Minibinder mutations against a DinB-like protein

The starting design is a 63-residue minibinder that sits against helices and a loop of a DinB-like domain-containing protein from Acidobacteriota. All structures and binding effects described here come from computation, not measurement.

Target sequence: MRIVDRNIACLRQALALVERLDDAAYTLSPPAIAPHKAGAHVRHVLEFYECFLDGLEEGLIDYDARKRDAALERSRAAARAKIEELMERLRTVRRLNAPVQVRMEDGDALLASSAGRELQVLSSHAVHHFALIALALRGLGMAVDPEFGMAPSTLRYLEARRAPEAA

Starting binder sequence: FLGVFDLLNLGDPGDLNILRAYFEHMMHSPDLSKKEKKQFKKEFMARAKKELKKVGLTMKDFN

In silico complex, binder last:
Amino acid sequence: MRIVDRNIACLRQALALVERLDDAAYTLSPPAIAPHKAGAHVRHVLEFYECFLDGLEEGLIDYDARKRDAALERSRAAARAKIEELMERLRTVRRLNAPVQVRMEDGDALLASSAGRELQVLSSHAVHHFALIALALRGLGMAVDPEFGMAPSTLRYLEARRAPEAA
Amino acid sequence: FLGVFDLLNLGDPGDLNILRAYFEHMMHSPDLSKKEKKQFKKEFMARAKKELKKVGLTMKDFN
């Protein structure tokens, strides 16, 4: 799977989640793992993708300077609209070897990277937060699709091991 | 913090992956001091070892 398509697939998982949850499940923190809620993790993932896409055009990505938008954490409608915007913008990314400079964690010196390398980081970052969303929903007593938050390679492995449907 | 172990079935590979993600999240939390992270790690690893053994796994399976 191409890295752009993997990241679009990650955002598609987030979209399906946001559309499936009610407002309470999106915004509440389960007591056992407070203060962790699905909406905060969705917002965090979306802010990183937007920061990447905005910075890619300038060749400088500063994740510490990412825009913060509390509406993404509190409103499923706002999150859905942002996800759809980001998926459309990701489809236009072509030059994976395009060089970028990246800053993360406390304004350290810029590090050399590429669009494709950053997309690898972003997909892993999204999968990590999806696992935390699954935990939050489990803490609210909700059923979560067992495949939600799995890396695409793991899903492919599991699908290959399933028995064929009987004819 | 250790309530996470009551929410998961560590014999399930998906739940084991969730446990790993939770550990990483806590170790990078800006809400915990270095001392609190050290204590959390100690307690987490002791509990994880115990719970993994119950399902026939070891810490090697967690890593």

Binder V4 and L7, in helix 1, and the following loop residue L8 gather around target L135. L7 also touches target I33 and G139, and its backbone hydrogen-bonds to target R138. Along binder helix 2, D15 forms a salt bridge with target R138, and I18 lies against target A131, A134 and L135. Further on, A21 meets target L132, Y22 meets target I33 and L135, E24 meets target H128, and H25 meets target H36 and L132.

Mutations always refer to the binder. Each candidate is built from and compared with the incumbent, the best design so far.

1. What does I18M+E24Y do? Result: The pair is predicted to boost binding and becomes the incumbent. M18 keeps target A134 and L135 but leaves A131, while binder V4 gains target I33. Y24 lies against target H128 as glutamate did. An aromatic ring may suit that histidine better, though neither mutation is tested alone.

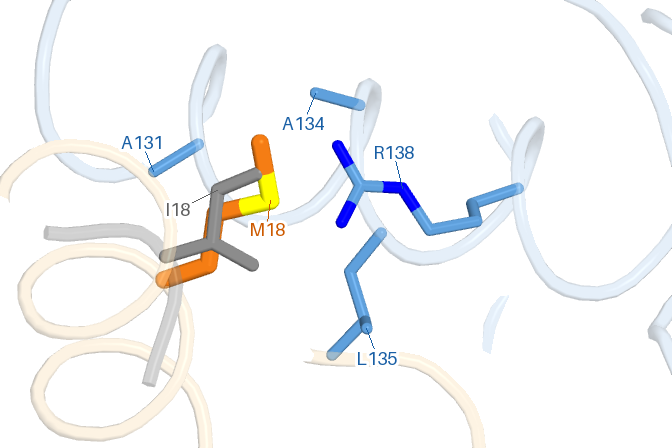
I18M beside target A131, A134, L135 and R138, with the old side chain gray, the new one orange and target residues blue. In every panel, a dashed line is a polar contact in that particular model; the text goes by what most predictions agree on, which may be fewer bonds.

2. How does G3A+L7F fare? Result: It is disfavored by the calculation. In the incumbent, G3 grazes target A32 and L7 nestles among target I33, L135, R138 and G139. Both positions grow, but the candidate cannot be placed reliably, so contacts offer no explanation.

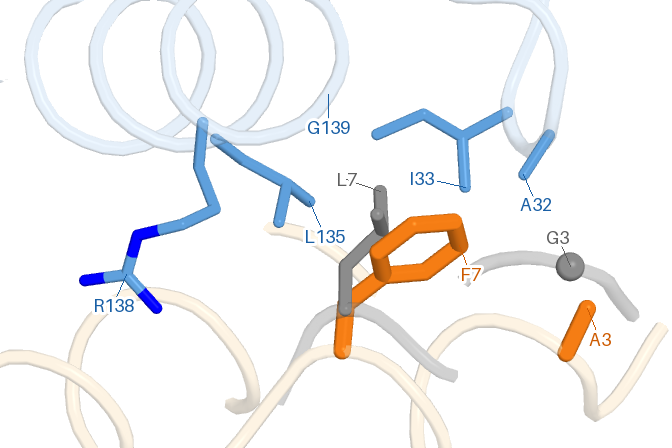
G3A+L7F with target A32, I33, L135, R138 and G139.

3. What about L7E+L8N? Result: This is predicted to be severely damaging. Both leucines cover target L135 in the incumbent, and no dependable arrangement emerges without them. Charged and polar groups probably pay to shed water against this greasy surface.

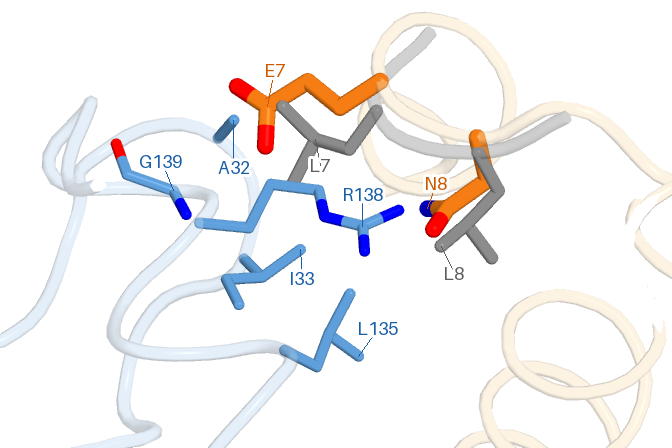
L7E+L8N laid onto the incumbent's pose, near target I33, L135 and R138.

4. Where does F1Q+Y22L rank? Result: It is inferior by the score. Q1 adds a hydrogen bond to the backbone of target A34, but L22 retains only target L135, giving up I33 and H36. Binder L7 also loses target G139. The lost reach of the ring plausibly outweighs the new bond.

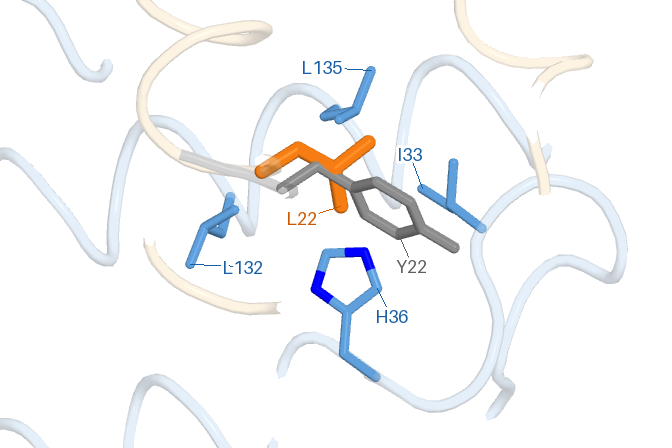
Y22L with target I33, H36, L132 and L135.

5. What follows from G3A+Y22W? Result: The calculation favors it, and both mutations are carried forward. A3 rests on target A32, which glycine only brushed, and W22 spans target I33, H36 and L135 as tyrosine did. The added methyl and broader ring may fill the site more fully.

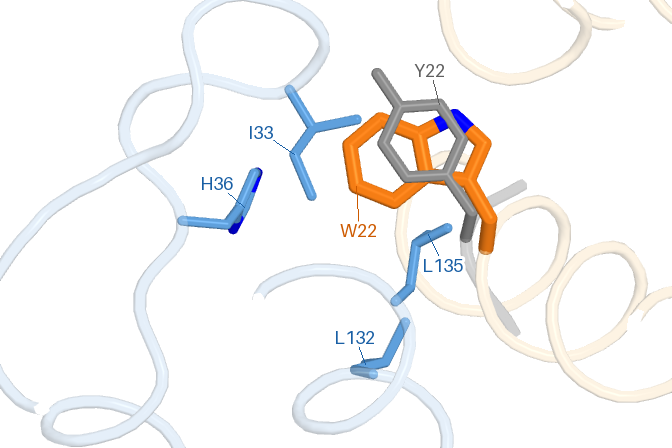
Y22W beside target I33, H36, L132 and L135.

6. How does L7F+A21L compare? Result: Binding is predicted to diminish sharply. Incumbent L7 touches target A32 and G139, and A21 touches target L132, but the candidate's placement is uncertain. Leucine may be too bulky at position 21, although its effect is not separated from that of F7.

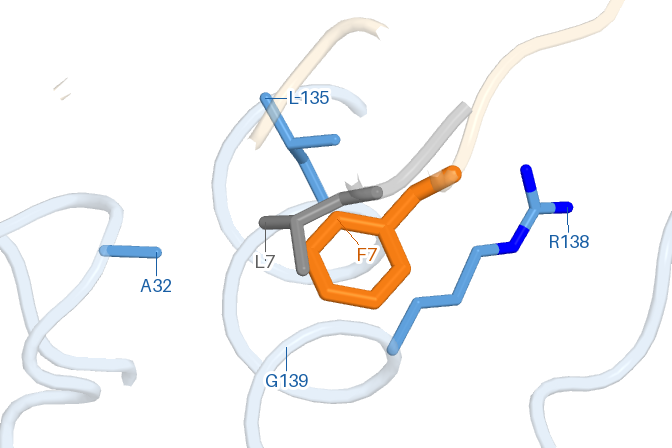
L7F with target A32, L135, R138 and G139.

7. What happens with A3I+Y24H? Result: It is strongly disfavored by the calculation. The original side chains meet target A32 and H128, respectively, and their replacements yield no trustworthy model. Isoleucine might crowd the target loop, or histidine might pack less well than tyrosine.

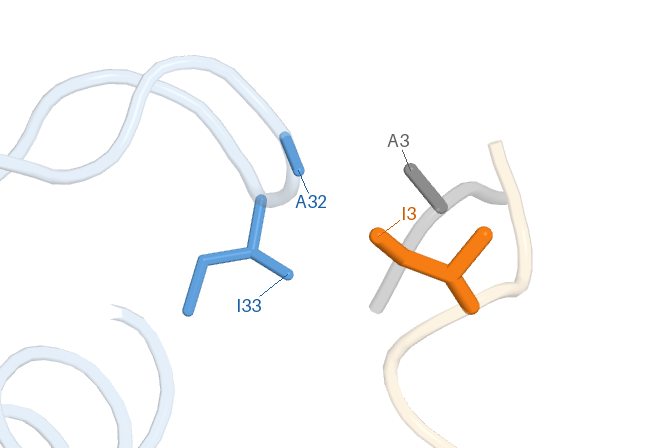
A3I with target A32 and I33.

8. What is the effect of L7Y+N17F? Result: The pair is predicted to diminish binding. Y7 trades target A32 for I33, and F17 reaches target V127, A131 and M150, where asparagine only skimmed A131. The binder shifts, gaining a hydrogen bond from W22 to the target I33 backbone and contact between H25 and target P35. However, A3, L8 and W22 part from target A32, L135 and H36, respectively, which may cost more than the gains repay.

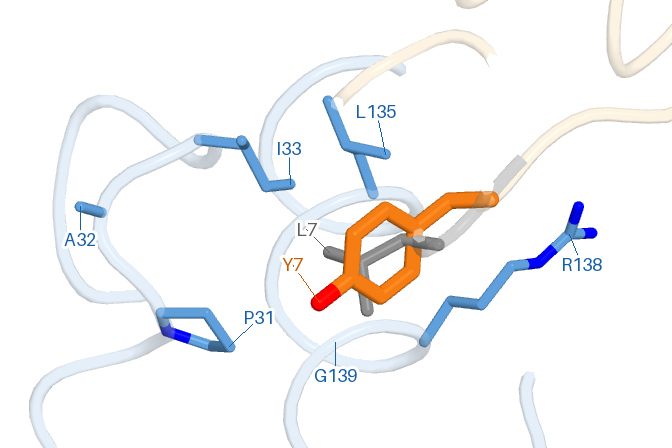
L7Y among target P31, A32, I33, L135, R138 and G139.

9. How does L7F+M26Q perform? Result: It is predicted to be highly advantageous and takes over as incumbent. F7 lacks leucine's backbone hydrogen bond but spreads across target A32, I33, L135, R138 and G139. Q26 only grazes target H36. Elsewhere, binder P13 gains target L158, while N17 touches target M150 and hydrogen-bonds to the target G149 backbone. Since candidates 2 and 6 also contain L7F, its value appears to depend on the accompanying residues.

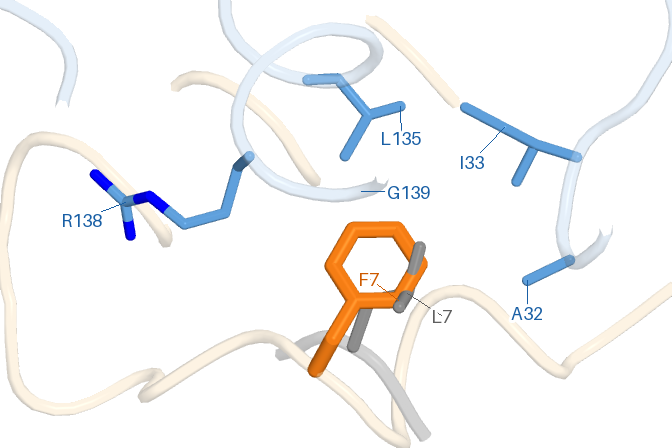
L7F among target A32, I33, L135, R138 and G139.

10. What does F7L+N63Q do? Result: The candidate is inferior by the score. L7 regains the hydrogen bond to target R138 but packs only against G139, and binder N17 loses target M150. Position 63 makes no lasting contact in either form, which points to the missing ring as the likely cause.

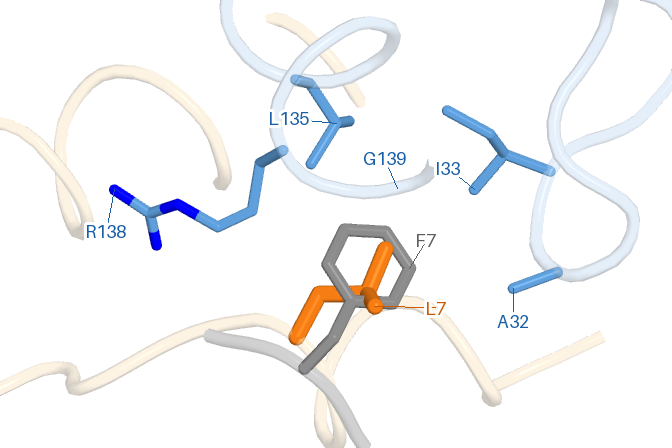
F7L with target A32, I33, L135, R138 and G139.

11. And A3V+F7W? Result: It is superior by the score, making it the incumbent. V3 stays on target A32. W7 covers target P30, I33, L135 and G139 and restores the backbone hydrogen bond to target R138. Having both broad packing and that bond may compensate for binder P13 and N17 losing target L158 and M150, though valine could also contribute.

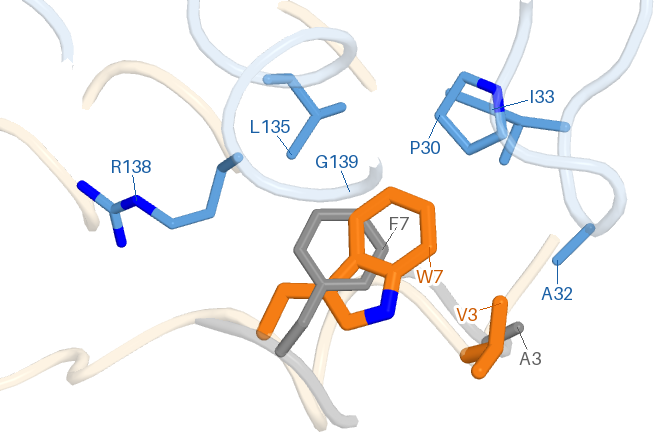
A3V+F7W with target P30, A32, I33, L135, R138 and G139.

12. How does A21N+H25N fare? Result: The calculation strongly disfavors it. Both original residues touch target L132, and H25 also packs against and hydrogen-bonds to target H128. No convincing complex is found, perhaps because the amides cover leucine poorly and cannot replace the ring.

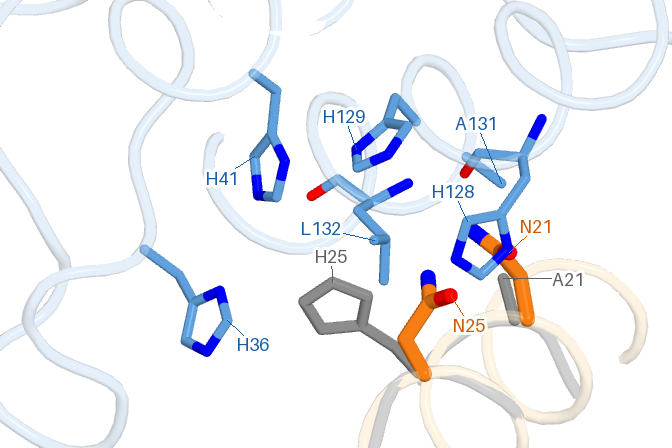
A21N+H25N laid onto the incumbent's pose, near target H36, H128 and L132.

13. What comes of V4D+D15E? Result: It is predicted to be very damaging, and the binding geometry is unresolved. D4 puts a charge where valine meets target L135. E15 keeps its charge, but its extra length could disturb the salt bridge to target R138.

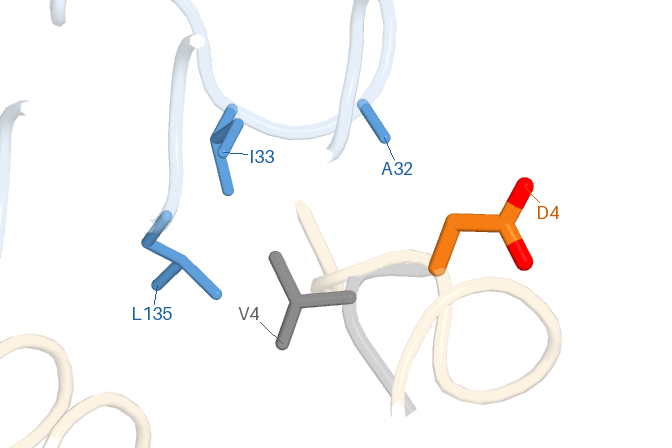
V4D with target A32, I33 and L135.

14. Where does D15E+A21R rank? Result: It is far inferior by the score, with no reliable placement. Arginine is long and charged, a doubtful fit where alanine meets target L132. D15E again alters the partner of target R138, but is never tested alone.

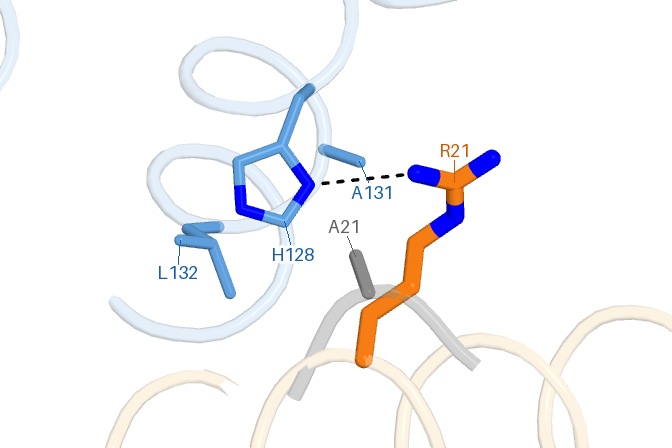
A21R with target H128, A131 and L132.

15. What about W7Q+Q26L? Result: Predicted binding diminishes greatly, and the model settles on no clear arrangement. Q26 scarcely reaches target H36, so the likelier cause is removing tryptophan from target P30, I33, L135 and G139.

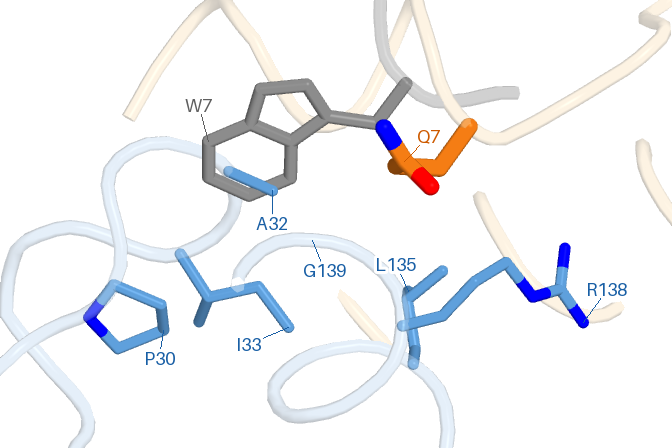
W7Q with target P30, I33, L135, R138 and G139.

16. How does W22Y+Q26M compare? Result: It is heavily disfavored by the calculation. Y22 keeps target I33 and L135, but neither mutated residue holds target H36, which binder H25 picks up. These modest contact changes do not fully explain so large a drop.

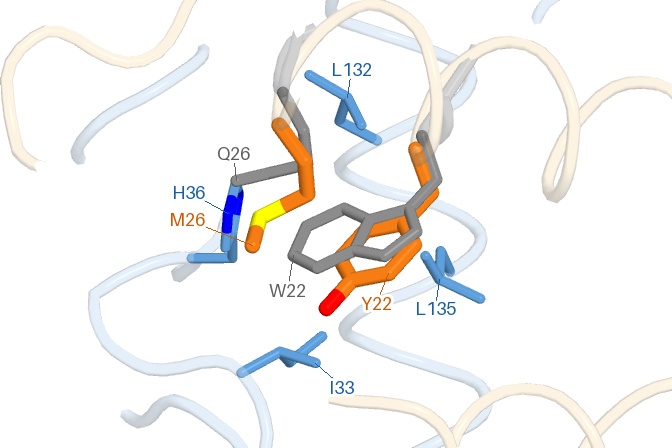
W22Y+Q26M with target I33, H36, L132 and L135.

17. What happens with V3F+Y24F? Result: The pair is predicted to be highly damaging, leaving the binder's position uncertain. F3 may be too large for valine's place against target A32, while F24 removes a hydroxyl from the ring beside target H128. Either could matter.

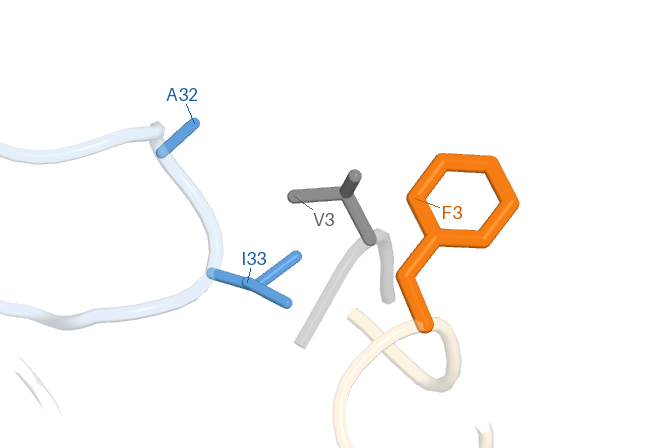
V3F with target A32 and I33.

18. What is the effect of W7L+M18I? Result: This candidate is far inferior by the score. I18 keeps methionine's partners, target A134 and L135. L7 retains the backbone hydrogen bond but loses target P30 and L135, while binder L8 and W22 lose target L135 and I33, respectively. Thinner hydrophobic coverage is a plausible cause.

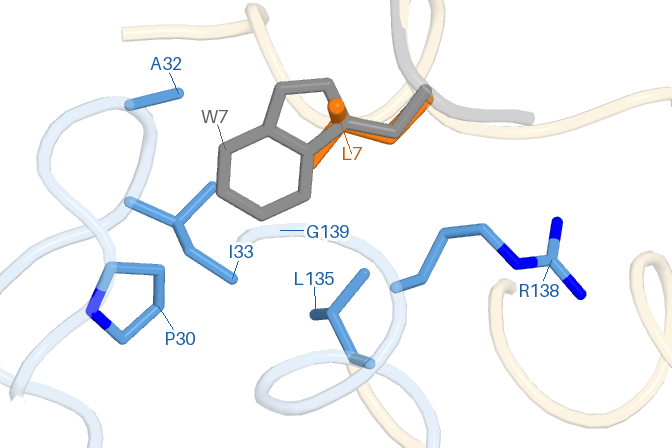
W7L with target P30, I33, L135, R138 and G139.

19. How does W7D+Y24R perform? Result: It is predicted to diminish binding steeply, and no credible complex emerges. Charges replace the rings lying on the target's I33 and L135 patch and on its H128, probably sacrificing packing at both sites.

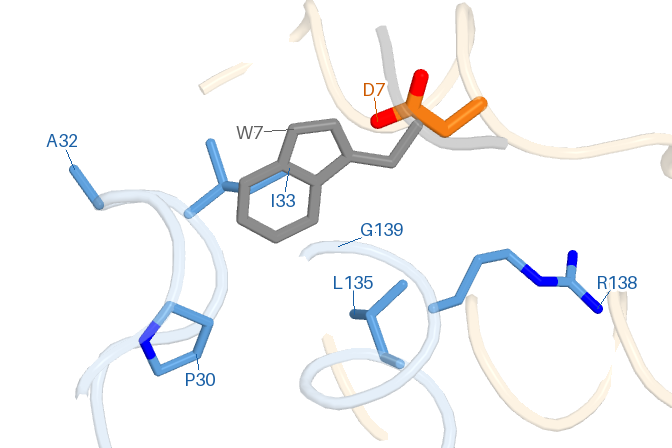
W7D with target P30, I33, L135, R138 and G139.

The best design overall is candidate 11, which carries G3V+L7W+I18M+Y22W+E24Y+M26Q relative to the start. It is far superior to the starting design by the score, and its interface is predicted with confidence.

Final binder sequence: FLVVFDWLNLGDPGDLNMLRAWFYHQMHSPDLSKKEKKQFKKEFMARAKKELKKVGLTMKDFN

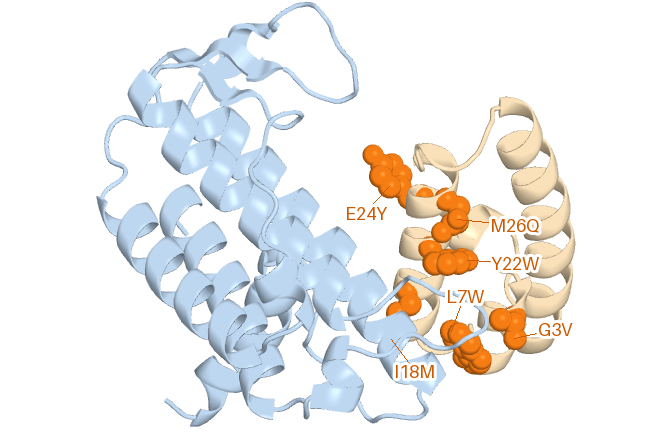
The final complex, with the target pale blue, the binder pale orange and side chains that differ from the start as orange spheres.

The predictions favor a binder that covers the target's hydrophobic I33 and L135 patch with tryptophans at positions 7 and 22, supported by nonpolar V4, L8 and M18. Around this core, they favor alanine or valine at position 3 against target A32, a small A21 against target L132, Y24 and H25 against target H128, and D15 paired with target R138. Q26 is retained, though its role is unclear.

Because mutations come in pairs, these individual preferences remain inferences. The predictions argue against charges or amides at binder positions 4, 7 and 8, bulky side chains at 3 and 21, smaller ones at 7 and 22, and new peripheral contacts that come at the expense of central packing.